# Substitutions in a minibinder against the NADH dehydrogenase 24 kDa subunit

The target is the 24 kDa subunit of NADH dehydrogenase (ubiquinone) from Desulfarculus.

Target sequence: MSLAEKSAYTEMPADVTPEMLTKIDQICADYRGKPGALIPVLQACQGVVGYLPEAVQQRIADGLGMAGHEVFGVATFYSFFTMKPRGRNVVRVCLGTACYVRGGKETMDRLTQHLTLNADGTTEDRRFTVEGVRCLGACGVAPVVVINEDTHRKIMADSVINLVERYQ

Starting minibinder sequence: PNEEEYEKIEELFREMSKLIKEKFKGKGDFKELYKKFKEFLKKNGAKNVDEMRELMKKFIELQ

Predicted complex (target, then binder):
């Protein structure tokens, strides 16, 4: 306890817990010395935290013996890494052709009018991240809204607010 | 199966970091330069990591 308290936690976003930092340190230790370790470590750590804030990047750099800006370069090079926090609930509105013409746009518009979203589609309190997705096949139950892993069918603009309010 | 590519990418950014430090005497804006480099790569269409490395060297010279 006291050793971890002395060294593990400074200048870190509040949503990055000491338990997450311990997992990050273990991931770095598991990969230390392996060639090409940085990208797998970034992937694993993003799985722990949900994003890669600069403080976490520096922790990874320290754990792997790299400079923080080297980690930053790699982290920003690959699009599957994100340095911005996402919401606790990910709301996906289907905007594929069939869903769009059946009211998916109206459902998306109502949702974005109700929620105050930043440029990344995330609410200030990080309750939600909202994004449009493309359904590759026609769906007879449009509009479709997926929240986390829950598929919701025939969600019209007048019902989408009641739906999202069920998620904390 | 991409461990060799990962190693090469890691080396590329390590080398780029060194070159930026040397050219700007530690005062370079790494975030801005990495962003511009990404745009530079997009324009030039590198086919593999070796080409990216050569383009990285040219990019730094142009700065």
């Amino acid at each position: 306890m006291s050793l971890a308290e002395k060294s593990a936690y400074t200048e870190m976003p509040a949503d990055v817990t000491p338990e997450m930092l311990t997992k990050i340190d273990q991931i770095c230790a598991d990969y230390r010395g392996k060639p090409g370790a940085l990208i797998p470590v970034l992937q694993a750590c993003q799985g722990v935290v949900g994003y890669l804030p600069e403080a976490v990047q520096q922790r990874i750099a320290d754990g792997l013996g790299m400079a923080g800006h080297e980690v930053f370069g790699v982290a920003t090079f690959y699009s599957f890494f994100t340095m911005k926090p996402r919401g606790r609930n990910v709301v996906r509105v289907c905007l594929g052709t069939a869903c769009y013409v059946r009211g998916g746009k109206e459902t998306m518009d109502r949702l974005t009018q109700h929620l105050t979203l930043n440029a990344d589609g995330t609410t200030e309190d990080r309750r939600f991240t909202v994004e449009g997705v493309r359904c590759l096949g026609a769906c007879g139950v449009a509009p479709v809204v997926v929240i986390n892993e829950d598929t919701h069918r025939k969600i019209m603009a007048d019902s989408v607010i009641n739906l999202v309010e069920r998620y904390q | 199966p991409n461990e060799e590519e990962y190693e090469k990418i890691e080396e590329l950014f390590r080398e780029m970091s060194k070159l930026i430090k040397e050219k700007f005497k530690g005062k370079g804006d790494f975030k801005e330069l990495y962003k511009k480099f990404k745009e530079f790569l997009k324009k030039n269409g590198a086919k593999n990591v070796d080409e990216m490395r050569e383009l990285m060297k040219k990019f730094i010279e142009l700065q």

Every structure and binding outcome described here is a computational prediction, not a measurement.

## E7I and F13L

The E7I/F13L variant's predicted affinity for the target decreases relative to the starting design, our first baseline. Both positions lie in the binder's first helix, where E7 rests against target P35 and the F13 ring lies across target G73, V74 and F77. The variant cannot be placed reliably, so its contacts are unknown. Leucine may fill that hydrophobic patch less well here, but the two substitutions cannot be separated. Neither is kept.

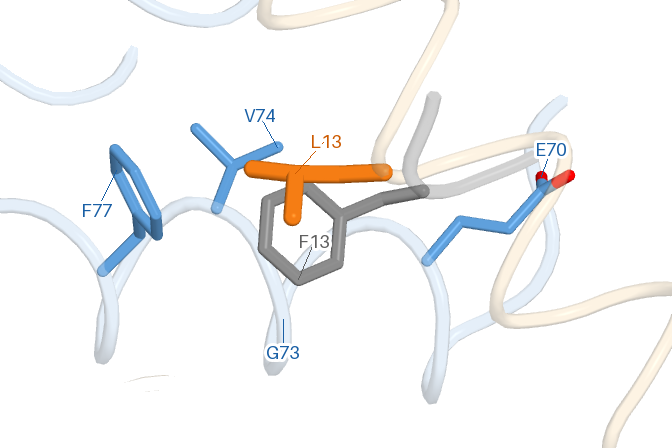
F13L beside target E70, G73, V74 and F77, with the old side chain in gray, the new one in orange and target residues in blue. The close-ups each come from a single predicted structure, whose polar contacts are dashed; the discussion ignores those that don't recur across predictions.

## F13L and K21Y

For F13L with K21Y, predicted binding is lower. Binder K21, farther along the first helix, only grazes target H69 in the baseline. Tyrosine offers a broader surface, but the model finds no dependable binding position for this design. Both designs so far give up the F13 ring, suggesting that the starting interface relies on it. The baseline stays.

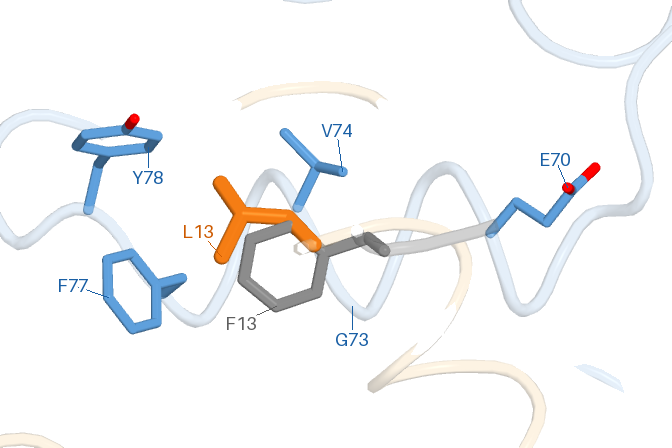
F13L with target E70, G73, V74, F77 and Y78.

## I9F and Y34H

With I9F and Y34H in place, modelled binding is far weaker than for the baseline. Binder I9 touches target I39. Y34, in the binder's second helix, lies against target H69, F72 and G73 and hydrogen-bonds to the H69 backbone. The variant's placement is too uncertain to read. Phenylalanine might crowd its site, or the smaller, more polar histidine might cover the target poorly. Both are dropped.

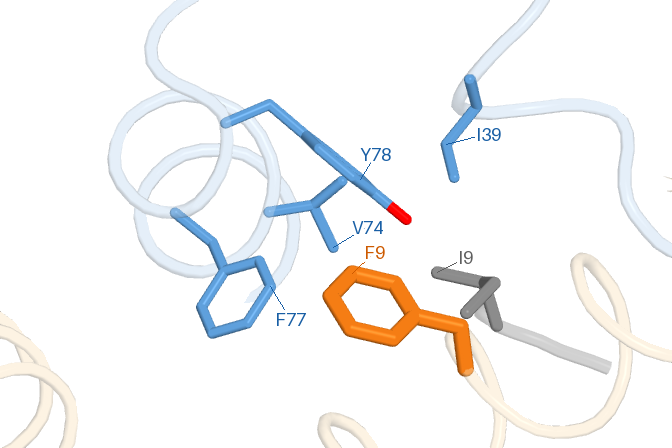
I9F with target I39, V74, F77 and Y78.

## Y6M

The thing to know about Y6M is that it leaves the predicted interaction essentially unchanged. In the binder's first helix, Y6 contacts target G36, I39 and P40. Methionine loses G36 but keeps I39 and P40, so a flexible hydrophobic chain appears to serve about as well as the ring. With no gain, the baseline keeps Y6.

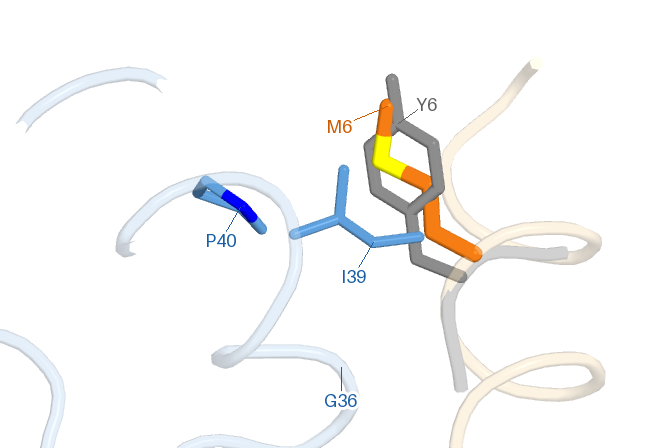
Y6M with target G36, I39 and P40.

## K18R

The K18R variant's computed affinity is maintained. Neither lysine nor arginine at this first-helix position makes lasting contact with the target, and the positive charge is preserved, which fits the neutral result. The substitution is not adopted here.

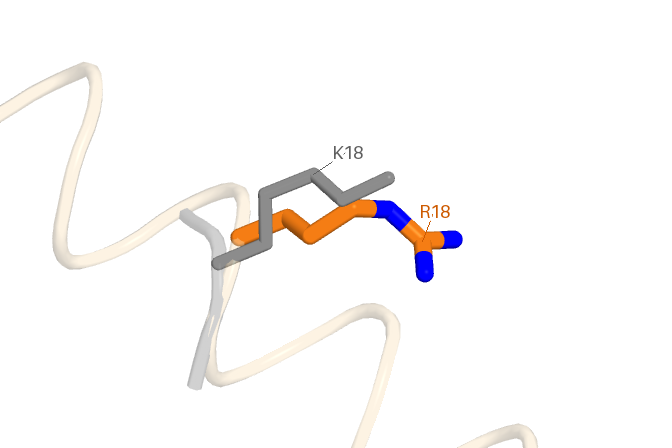
K18R, with no target residue near enough to draw.

## E7S and F13N

For E7S with F13N, predicted binding is much lower. The substitutions replace the binder side chains that meet target P35 and the G73, V74 and F77 patch, and no trustworthy complex emerges. Burying a polar asparagine against nonpolar groups is generally costly and is a plausible cause, although serine may contribute. The starting design remains the baseline.

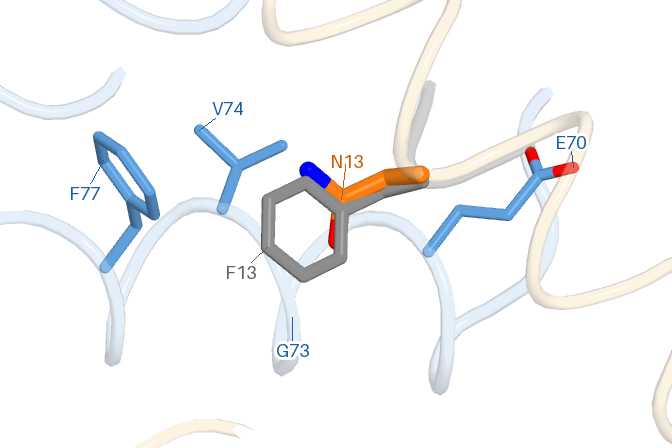
F13N with target E70, G73, V74 and F77.

## F13S and Y34Q

With F13S and Y34Q in place, binding is predicted to be far weaker than for the baseline. Binder F13 and Y34 sit on different helices, and both meet the target helix around G73. Smaller polar residues probably remove much of the hydrophobic cover there, though the variant has no reliable placement to confirm this. Both are discarded.

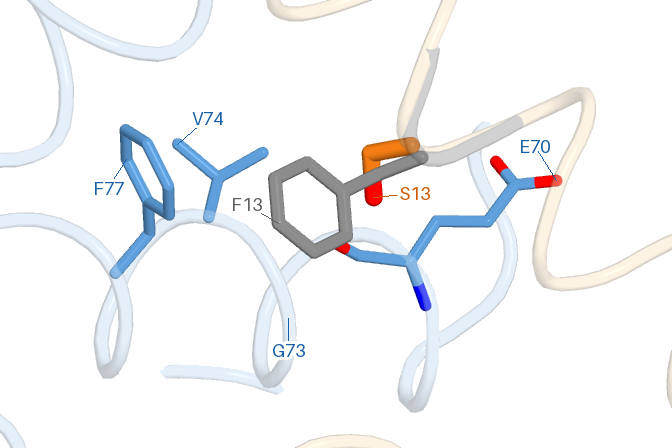
F13S with target E70, G73, V74 and F77, the variant overlaid on the earlier design's pose.

## Y6M, E7I and K18R

Together, Y6M, E7I and K18R strengthen the predicted interaction. Binder M6 again contacts target I39 and P40, and R18 again has no steady partner. I7 keeps the contact that glutamate made with target P35 and also reaches G36, which position 6 gives up.

A nonpolar side chain plausibly suits this proline and glycine loop. Y6M and K18R are each neutral alone, but E7I is never tested by itself, so the gain belongs to the combination. All three enter the new baseline.

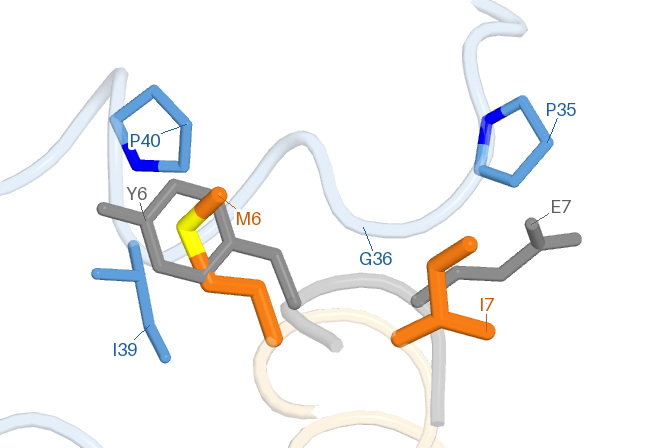
Y6M and E7I with target P35, G36, I39 and P40.

## S17G

The S17G variant's predicted affinity holds about level. In the binder's first helix, S17 hydrogen-bonds to target H69 and touches E70. Glycine has no side chain and only brushes H69, but binder Y34 gains a hydrogen bond to that histidine, which may compensate. The baseline keeps serine.

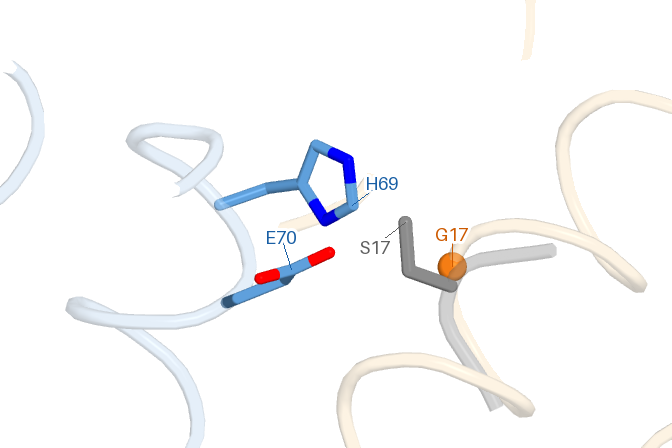
S17G with target H69 and E70.

## E10R and L41N

For E10R with L41N, computed binding is far lower. Binder E10, in the first helix, hydrogen-bonds to the backbone of target G36, A37 and L38 and lies against G36, L38 and M66. Arginine retains only the M66 contact. Those backbone groups sit at the start of a target helix, where exposed amides typically welcome a carboxylate and would suit a positive side chain poorly.

In the binder's second helix, N41 still touches target F77 but is more polar than leucine. Nearby contacts also rearrange, with binder I7 losing target G36 and M6 gaining it. The lost hydrogen bonds are an attractive explanation, but either substitution could contribute, and neither is kept.

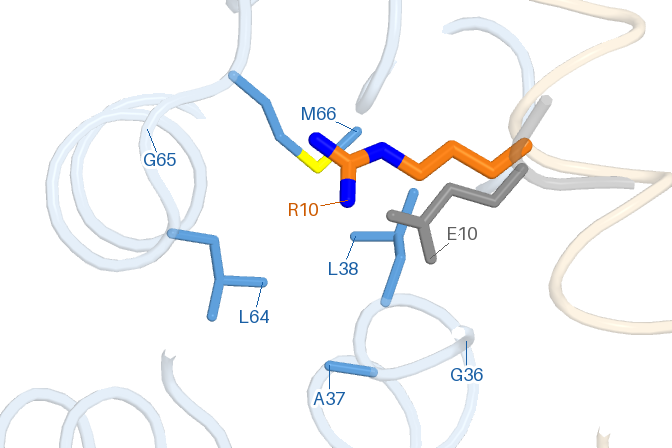
E10R with target G36, A37, L38, L64, G65 and M66.

## R14L and F30H

With R14L and F30H in place, modelled binding is about the same as for the baseline. L14 in the binder's first helix touches target M66 and E70 as arginine does, and H30 in the second helix preserves the contact with target H69. Elsewhere, binder S17 gains a hydrogen bond to target E70 and binder K35 reaches F72, while binder I9 loses V74. These exchanges may roughly cancel. The baseline is unchanged.

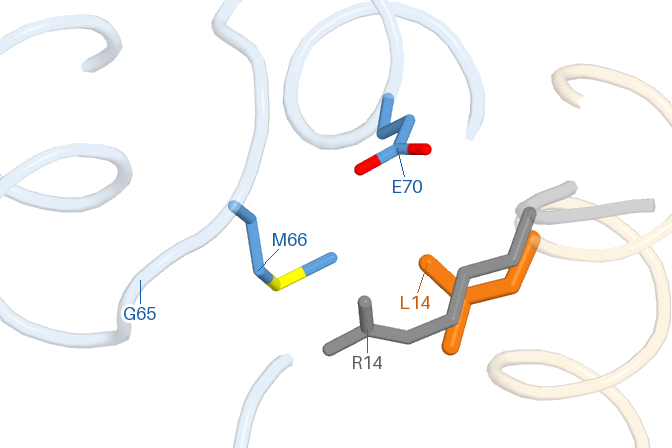
R14L with target G65, M66 and E70.

## Y34I

The thing to know about Y34I is that it strengthens the predicted interaction. Isoleucine cannot make the tyrosine's hydrogen bond to the target H69 backbone, yet it keeps the contacts with H69, F72 and G73. Binder S17 also gains a hydrogen bond to target E70.

Position 34 therefore seems to need hydrophobic fit more than a hydrogen bond. That reading agrees with the poor predictions for polar histidine and glutamine here, although each came with a second substitution. Y34I joins the baseline.

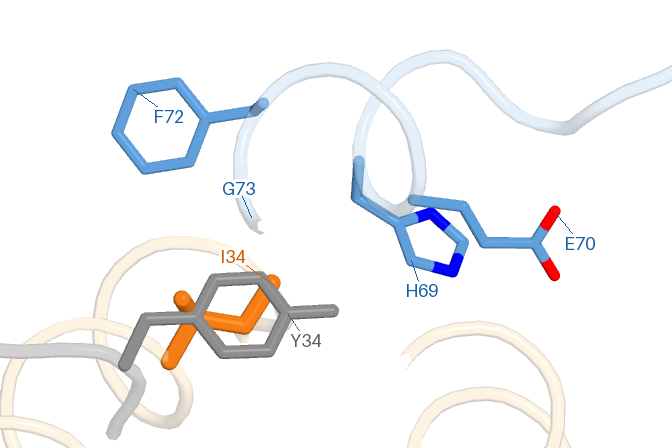
Y34I with target H69, E70, F72 and G73.

## F13L and K21Y, with Y6M, E7I, K18R and Y34I present

The F13L/K21Y variant's predicted affinity increases, and the binder shifts on the target. Binder L13 contacts target F77 and Y78, whereas phenylalanine covered G73, V74 and F77. Y21 settles against target H69, which lysine scarcely reached.

In the new position, binder E10 adds contact with target I39, including a backbone hydrogen bond, and binder R14 reaches target L38. Binder M6 leaves target I39 and P40, and binder P1 leaves target Y78.

This same pair lowers predicted binding in the starting design, so its effect depends on the surrounding sequence. Perhaps the intervening substitutions allow a placement that suits leucine. Both are carried into the baseline, with no way to divide the credit.

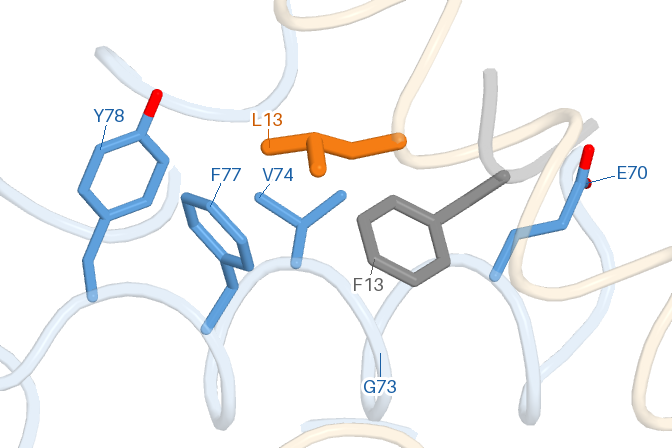
F13L with target E70, G73, V74, F77 and Y78.

## E54V

For the binder substitution E54V, predicted binding is steady. This third-helix position has no persistent target contact as either glutamate or valine. Binder F30 loses its contact with target L3, without evident cost. The baseline retains glutamate.

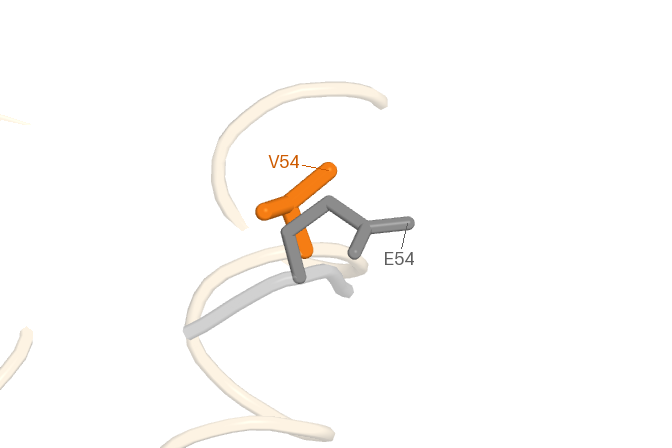
Binder E54V, with no target residue close enough to show.

## K35R

With K35R in place, computed binding is much like that of the baseline. Neither side chain at this second-helix position consistently engages the target, so exchanging one positive residue for another would be expected to matter little. Lysine stays.

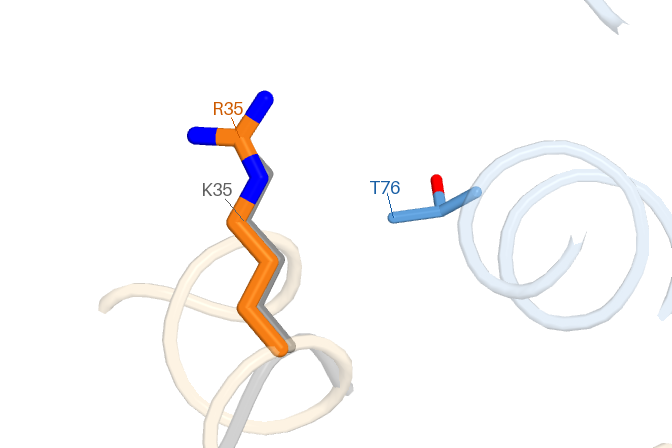
K35R with target T76.

## Y21F

Y21F leaves the predicted interaction about where it was. Phenylalanine at binder position 21 keeps the contact with target H69 and adds one with A4. The tyrosine hydroxyl thus appears dispensable, and the extra contact brings no clear benefit. The baseline keeps Y21.

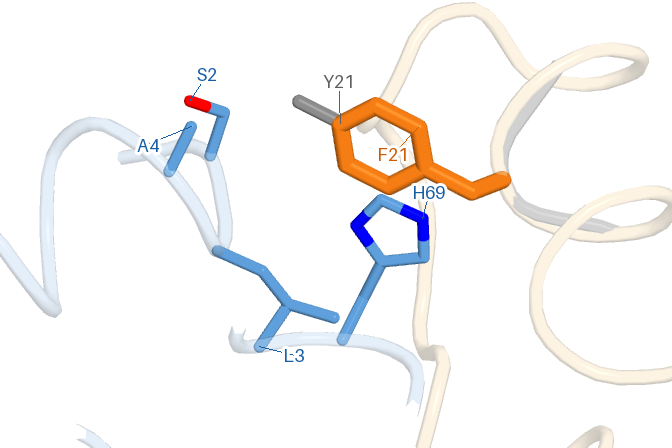
Y21F with target S2, L3, A4 and H69.

## The final design

The best design carries Y6M, E7I, F13L, K18R, K21Y and Y34I. It is predicted to bind far better than the starting design, and its interface is modelled with confidence.

Final sequence: PNEEEMIKIEELLREMSRLIYEKFKGKGDFKELIKKFKEFLKKNGAKNVDEMRELMKKFIELQ

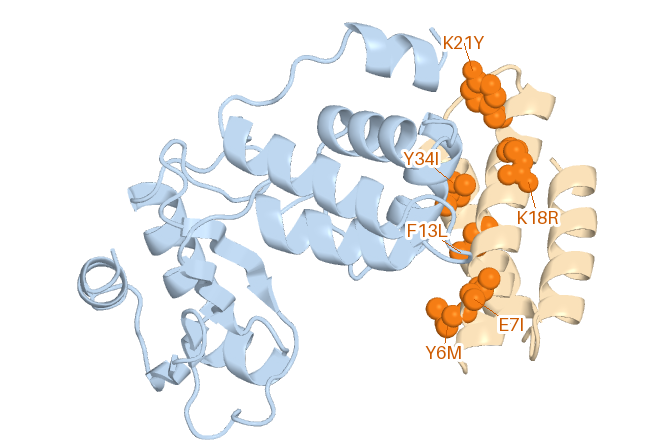
The final complex, with the target in pale blue, the binder in pale orange and side chains that differ from the start as orange spheres.

## What this target wants from a binder

The predictions favor hydrophobic cover around target F77. Binder L13, I34, F37 and L41 all meet this ring, and K38 lies against it while hydrogen-bonding to its backbone. Isoleucine is preferred to tyrosine at position 34, where it finally touches target G73, T76 and F77. The choice between leucine and phenylalanine at position 13 depends on the rest of the design.

They also favor keeping glutamate at binder position 10, which in the final model hydrogen-bonds to the backbone of target A37, L38 and I39. Beside it, nonpolar I7 covers target P35 and G36. Binder R14 and R18 form salt bridges with target E70, although the neutral results for R14L with F30H, and for K18R, in earlier baselines leave their importance uncertain. Either tyrosine or phenylalanine at position 21 suits target H69, while binder F30 and K31 rest against target F72.

The predictions argue against polar residues at binder positions 13 and 34, and against reversing the charge at 10 while making 41 polar, though all of this evidence comes from paired substitutions. Single substitutions at positions without steady target contact offer little predicted gain.